Mutating a nanobody against a Rhizophagus MIR domain-containing protein

The target is a MIR domain-containing protein from Rhizophagus, or possibly one domain of it.

Target sequence: MNITRYYATVHPEEWVNQVQTICLFNNIKQQEKDILKICKLNIDLQISIPNEINTLKELVKALKTHSTFEIYKSGCKYILDQMIFQGDDATKFLADFRSLCFKAEITNPQEIKNRLLEIYSSNEFFKREFPKKISSVTPIDEIYVLCSKVISESSRVVIDDT

Starting nanobody, numbered sequentially along the chain: EVQLVESGGGVVQPGRSLRLSCAASGFTISDYDVHWVRQAPGKGLEWIGNINYGGSTKYNPSLKSLVTISRDDSTNTLYLQMNSLRAEDTAIYYCARYDDARGLSSLSYLMFYWGKGTLVTVSS

Backbone model:
């Protein structure tokens, strides 16, 4: 049974999900206590966690408060800063972008909008229309739907001020 | 097993220079983008710069004149040269390998690797 040692190389929730999945495929008891014990045994010794952790949710929170998670989030933000849409698969691009925001714990709608404003600066239609349409939108799901819609419209319109 | 081990930290006087090392094992350092980051006491992480797989460097604009990143492929080692050190440069310095998200079928396989850090204290 190959459980990767946790050292903030992946998001804590994803790591715990990986442990649960491995236990399922190996017919190991899936009570939360049993999964939690296996998780604790596979955390790097340099990552100290509180002794009084009784749930997987509490474990994930403890791992997220450790300074090593700040380094993980920094990596996700670095990738986000490099992401430029090239006009190909918008669905995959936005799914990846959204996933990285989750991994970096970027949840502020205004921050998400500010980052999305920069993804397609080479397209004049997007540069003109996305800022206008996104300004009053707050729900994150709607932000991504609108971004996808404006990208789609940009591929149909060469020049259109009407 | 991918490992990154920083060294070369210590106590140093203001105005001096210091070179930090990051020994990489379990991967070929020239195949990846590798980075230096630091964390000062009570502060968030600060990106210092990187060297990409092609050997080109990029730096945090606020640090560009003070730091140089290099790589020795024969020893699989990343270096950070720091000059004219100031008290504000006191921090734990980490090297990191951030996986490229391109070519992954799912971002749930995305992994970032970093070392345990080396402490630099700049004080008189």
């Amino acid at each position: 049974m190959n459980i990767t040692r946790y050292y903030a190389t992946v998001h804590p929730e994803e790591w715990v999900n990986q442990v649960q999945t491995i236990c399922l495929f190996n017919n190991i008891k899936q009570q939360e206590k049993d999964i939690l014990k296996i998780c604790k045994l596979n955390i790097d010794l340099q990552i100290s966690i509180p002794n009084e952790i009784n749930t997987l949710k509490e474990l994930v929170k403890a791992l997220k408060t450790h300074s090593t998670f700040e380094i993980y989030k920094s990596g996700c933000k670095y990738i986000l800063d490099q992401m430029i849409f090239q006009g190909d698969d918008a669905t995959k691009f936005l799914a990846d972008f959204r996933s990285l925001c989750f991994k970096a714990e970027i949840t502020n709608p205004q921050e998400i909008k500010n980052r999305l404003l920069e993804i397609y600066s080479s397209n004049e239609f997007f540069k003109r229309e996305f800022p206008k349409k996104i300004s009053s939108v707050t729900p994150i799901d709607e932000i991504y739907v609108l971004c996808s819609k404006v990208i789609s419209e940009s591929s149909r319109v060469v020049i259109d001020d009407t | 097993e991918v490992q990154l081990v920083e060294s070369g930290g210590g106590v140093v006087q203001p105005g001096r220079s210091l070179r930090l090392s990051c020994a990489a094992s379990g991967f070929t350092i020239s195949d990846y983008d590798v980075h230096w980051v630091r964390q000062a006491p009570g502060k968030g992480l600060e990106w210092i710069g990187n060297i990409n797989y092609g050997g080109s460097t990029k730096y945090n604009p606020s640090l560009k004149s003070l730091v140089t990143i290099s790589r020795d492929d024969s020893t699989n080692t990343l270096y950070l040269q720091m000059n004219s050190l100031r008290a504000e440069d006191t921090a734990i310095y980490y090297c990191a390998r951030y996986d490229d998200a391109r070519g992954l079928s799912s971002l749930s396989y995305l992994m970032f690797y970093w070392g345990k850090g080396t402490l630099v204290t700049v004080s008189s």

All structures and outcomes below are computed predictions that no experiment has checked.

1. The first mutation is L to P at position 104, in the binder's CDR3 loop. The starting design, our baseline, has no reliable placement on the target, so the contacts of L104 are unknown. The mutant scores below the baseline and is dropped. Its placement is also uncertain, and no contacts explain the result.

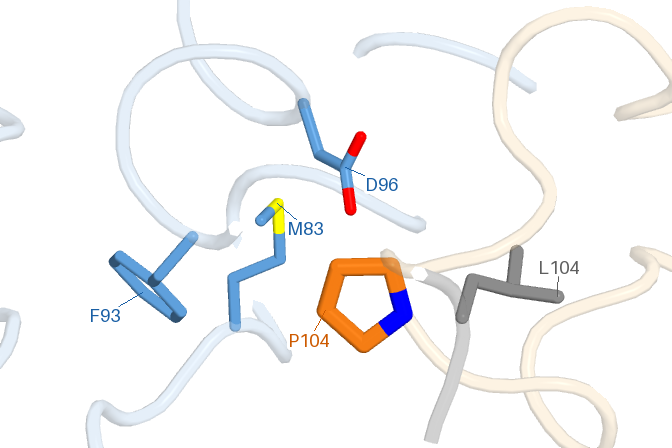
L to P at position 104 near target M83, F93 and D96, with the old binder laid onto the new pose, the old side chain gray, the new one orange and target residues blue. In every panel, a dashed line is a polar contact in that particular model; the text goes by what most predictions agree on, which may be fewer bonds.

2. Two CDR3 mutations come together, M to G at position 111 and F to M at position 112, where the old contacts are again unknown. A weaker binder is expected, and the baseline stays. The mutant has no dependable pose either. Losing hydrophobic bulk may hurt, but neither mutation can be singled out.

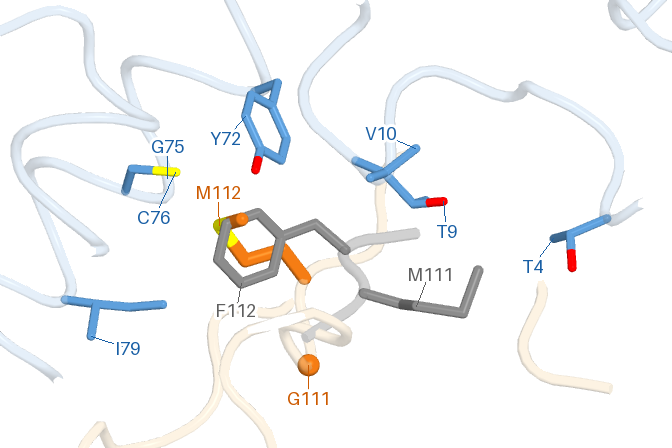
M to G at position 111 and F to M at position 112, with target residues including T9, V10, Y72 and I79.

3. Next is Y to T at position 98, a CDR3 residue with no established partners. This mutant scores below the baseline and is set aside. Threonine is much smaller than tyrosine, but without a trustworthy complex the cause remains open.

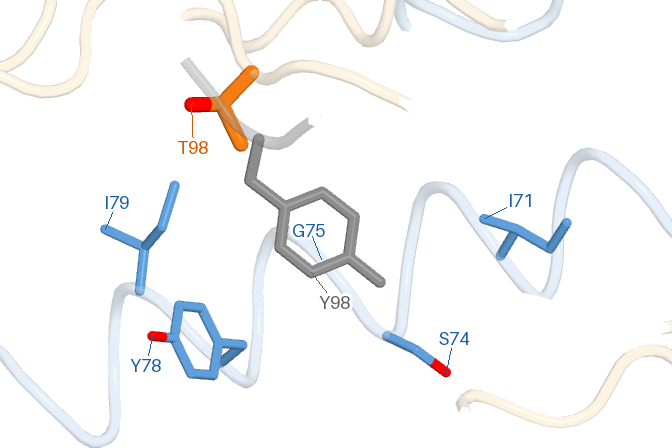
Y to T at position 98, near target I71, S74, G75, Y78 and I79.

4. F to N at position 112 changes that CDR3 residue alone, its contacts still undefined. The mutant is expected to be a weaker binder and is not kept. Its pose is unresolved, though the result suggests that a small polar amide is a poor substitute for the ring.

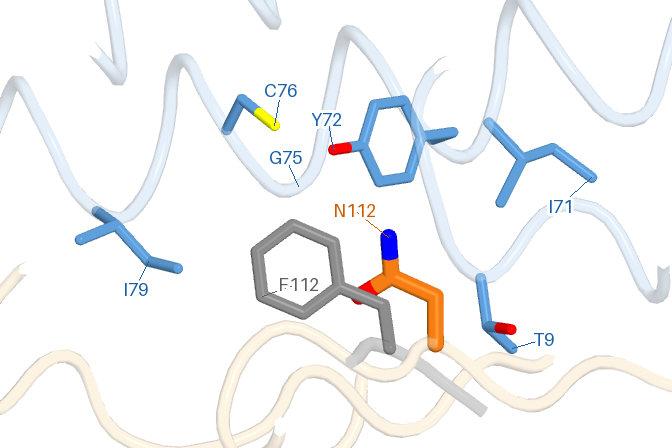
F to N at position 112, with target residues including T9, Y72, C76 and I79.

5. S to E at position 108 puts a negative charge in CDR3, replacing a serine whose neighbours are uncertain. The mutant scores about level with the baseline, which is retained. The model still cannot place the binder with confidence.

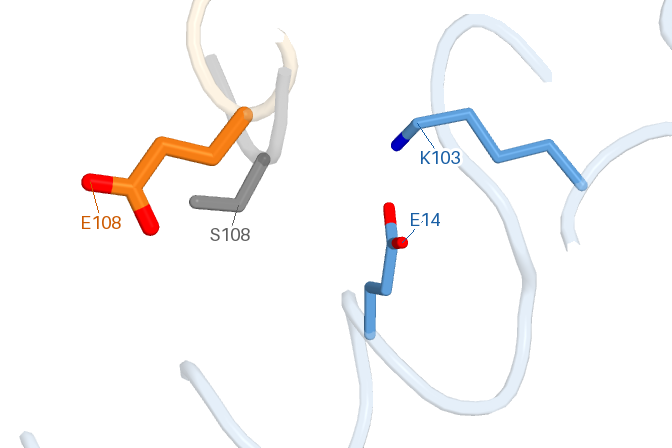
S to E at position 108, near target E14 and K103.

6. This mutant pairs D to P at position 99 with L to V at position 107, both CDR3 sites without known contacts. It scores above the starting design and becomes the baseline. A credible pose now appears, with binder P99 against target I79 and binder V107 against target D96 and L100, all on helices. Proline may stiffen the loop while removing a charge beside a hydrophobic residue, but the credit belongs to the pair.

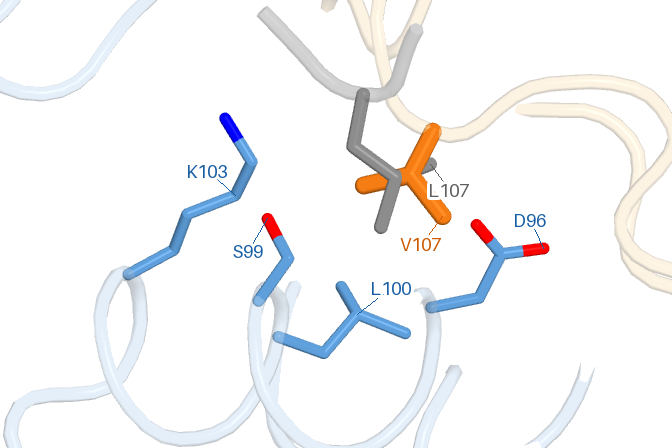
L to V at position 107, near target D96, S99, L100 and K103.

7. Y to H at position 113 alters a CDR3 residue that rests against target T9. Predicted binding is about unchanged, and the tyrosine stays. Binder H113 makes no lasting contact, and the backbone of binder G115 loses its hydrogen bond to target Y7. These interactions seem to contribute little.

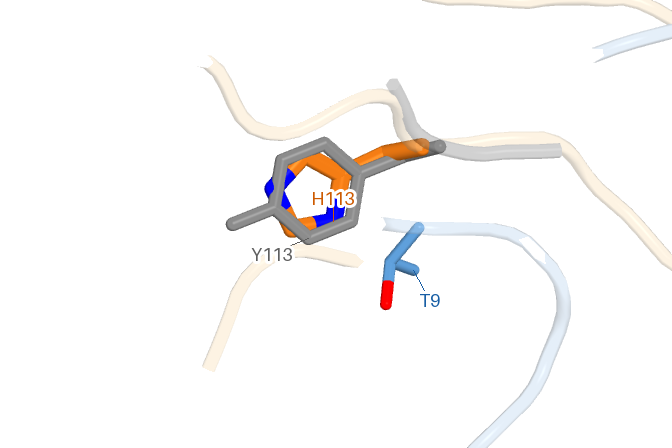
Y to H at position 113, beside target T9.

8. Y to K at position 98 replaces a ring that now lies against target G75 and Y78. The mutant scores below the baseline and is discarded. It no longer docks convincingly. Glycine leaves an open patch on the target helix, which a flat ring probably covers better than a flexible, charged lysine or the small threonine tried earlier.

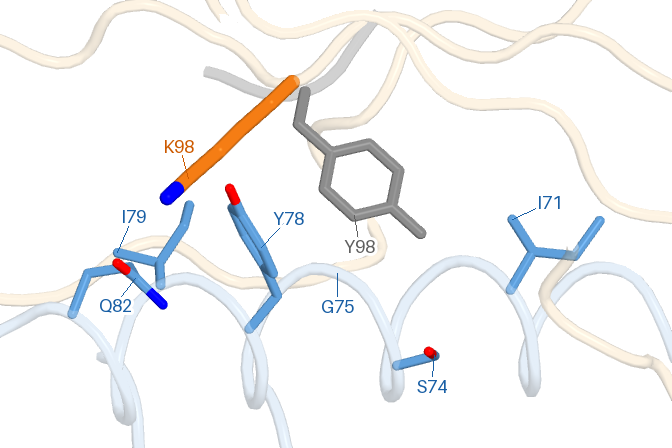
Y to K at position 98, with the mutant laid onto the earlier design's pose near target residues including G75, Y78 and I79.

9. Here H to Y at position 35, in CDR1, accompanies S to D at position 105, in CDR3. Binder H35 touches target Y78, while the backbone of binder S105 hydrogen-bonds to target K92. The pair is expected to give a weaker binder, so neither is kept. The pose becomes uncertain. The larger ring could crowd target Y78, or the aspartate could disturb the loop.

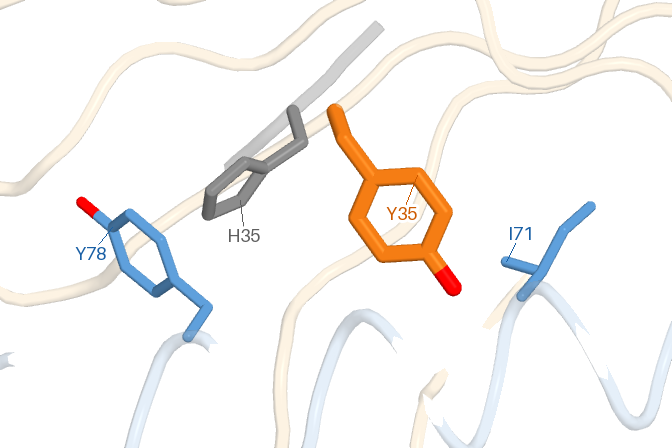
H to Y at position 35, near target I71 and Y78.

10. F to Y at position 112 adds a hydroxyl to a ring nestled among target Y72, G75, C76 and I79. Binder F112 also forms a backbone-to-backbone hydrogen bond with target T9. The mutant scores below the baseline, and phenylalanine remains. No reliable pose survives, perhaps because this largely hydrophobic pocket cannot accommodate a polar tip.

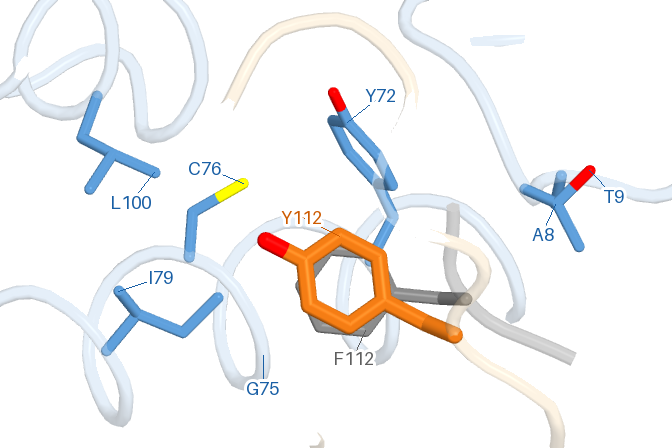
F to Y at position 112, with target residues including Y72, G75, C76, I79 and L100.

11. D to V at position 33 is combined with F to L at position 112. Binder D33, in CDR1, only grazes target Y78, whereas F112 fills the pocket just described. The model predicts a weaker binder, and both mutations are dropped. The new contacts cannot be assigned. Leucine may fill the pocket less well, though its effect is not separated from the valine's.

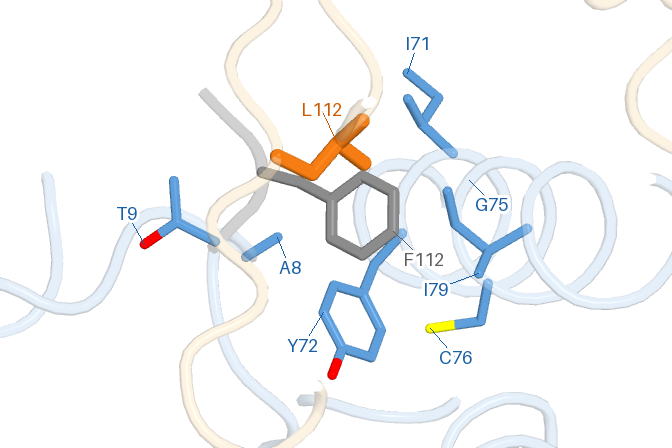
F to L at position 112, with target residues including T9, Y72, G75, C76 and I79.

12. L to M at position 110 changes a CDR3 residue in contact with target I79. Scoring above the baseline, this mutant replaces it. Binder M110 keeps that contact and also reaches target L100 and K103. The longer, unbranched side chain probably spans the gap between these helical surfaces more easily.

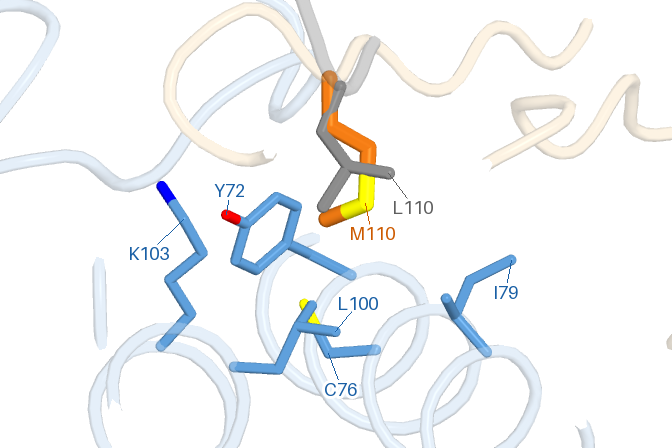
L to M at position 110, near target Y72, C76, I79, L100 and K103.

13. V to M at position 34 affects a CDR1 residue with no persistent target contact. The mutant is expected to be a stronger binder and becomes the baseline. Binder M34 does not engage the target either, so contacts do not explain the gain. Altered packing within the nanobody is one possibility.

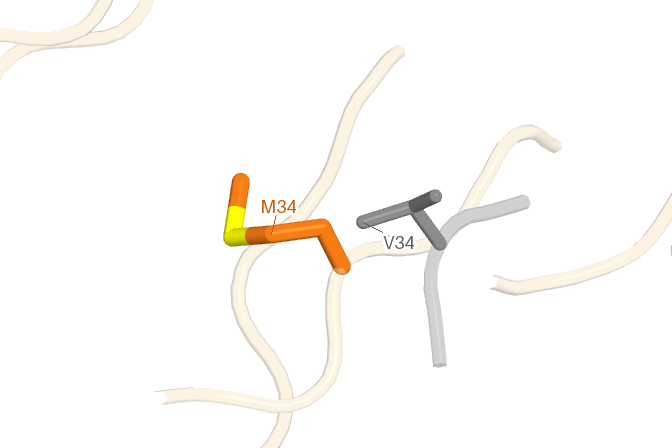
V to M at position 34, with no target residue close enough to be drawn.

14. A to Y at position 101 enlarges a CDR3 side chain that has no regular partner on the target. The result scores above the baseline and is carried forward. Binder Y101 lies against target I79 and M83, and new hydrogen bonds link the backbones of binder L104 and V107 to target K92 and D96, respectively. The ring likely covers exposed hydrophobic surface and may help settle the loop.

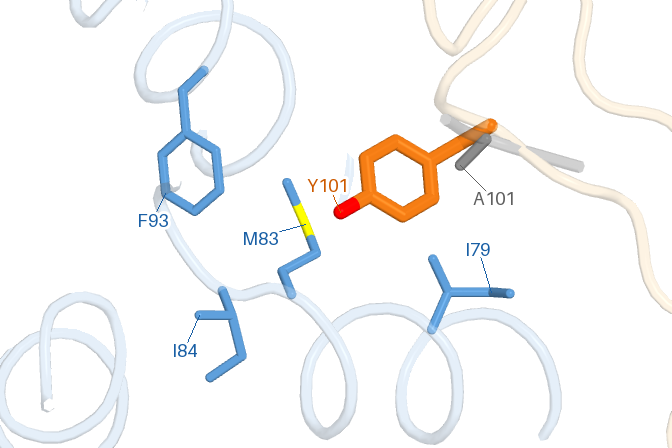
A to Y at position 101, near target I79, M83, I84 and F93.

15. F to I at position 112 replaces the ring that still sits among target Y72, G75, C76 and I79. This mutant scores far below the baseline and is rejected. Binder I112 keeps the backbone bond to target T9 and touches Y72 and G75, but misses C76 and I79. Binder L45, W47 and L104 also lose their contacts with target S74, Y78 and K92, respectively. New hydrogen bonds from binder D33 to target Y78 and from binder Y101 to target D96 do not compensate, nor does binder W114 meeting target T68. Isoleucine probably underfills the pocket and lets the binder shift. Together with the other substitutions here, this suggests that shape matters as well as hydrophobicity.

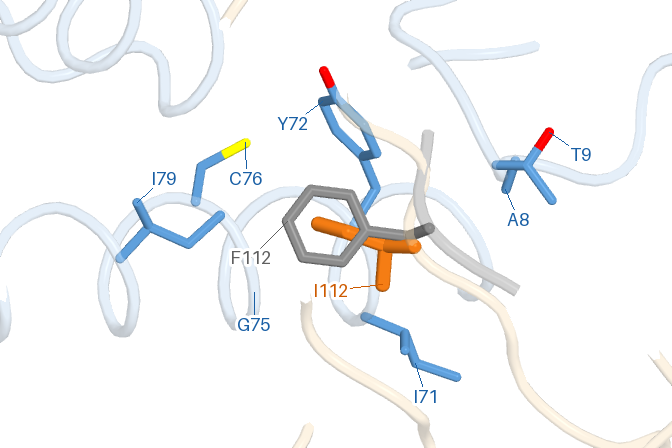
F to I at position 112, with target residues including T9, Y72, G75, C76 and I79.

16. S to G at position 108 removes the side chain of a residue that just brushes target E14 and K103. Expected binding is much the same, so serine stays. Binder G108 makes only glancing contact with target K103. As glutamate is also neutral here, the position appears peripheral.

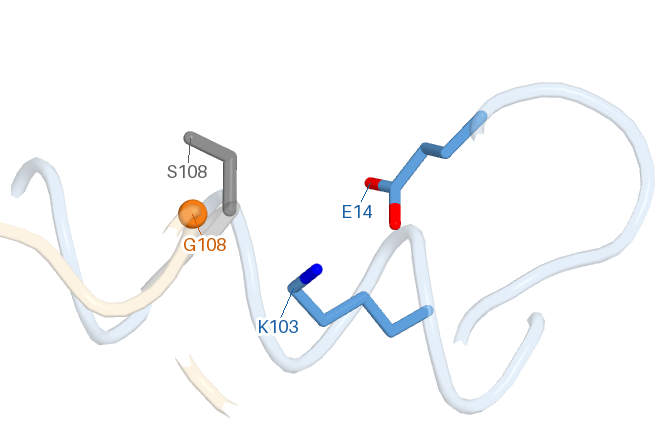
S to G at position 108, near target E14 and K103.

The best design is mutant 14, which scores far above the start and has a confidently predicted interface. It carries V to M at position 34, D to P at 99, A to Y at 101, L to V at 107 and L to M at 110.

Final sequence: EVQLVESGGGVVQPGRSLRLSCAASGFTISDYDMHWVRQAPGKGLEWIGNINYGGSTKYNPSLKSLVTISRDDSTNTLYLQMNSLRAEDTAIYYCARYPDYRGLSSVSYMMFYWGKGTLVTVSS

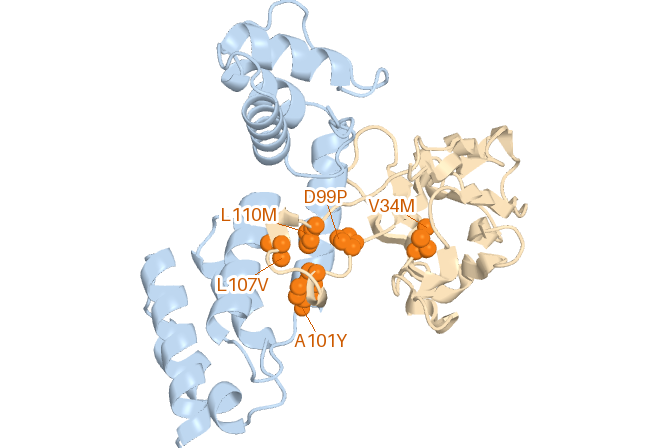
The whole final complex, with the target pale blue, the binder pale orange and side chains that differ from the start as orange spheres.

The predictions favor a hydrophobic CDR3 spread across the target's helices. Binder position 112 calls for phenylalanine, in the pocket formed by target Y72, G75, C76 and I79. Tyrosine suits binder position 98, over target G75 and Y78, and position 101, over target I79 and M83. Binder P99 and V107 are favored as a pair, and methionine is preferred both at 110, which in the final complex touches target L100, and at 34, away from the target.

Other contacts surround this core, though their individual value is untested. Binder H35, W47 and N50 gather around target Y78, framework residues L45, Y94 and W114 meet target I71, and binder K116 forms a salt bridge with target D44. Binder positions 108 and 113 tolerate the changes tried. The predictions argue against a small or charged residue at 98 and, above all, against a polar, aliphatic or hydroxyl-bearing replacement for the binder's F112.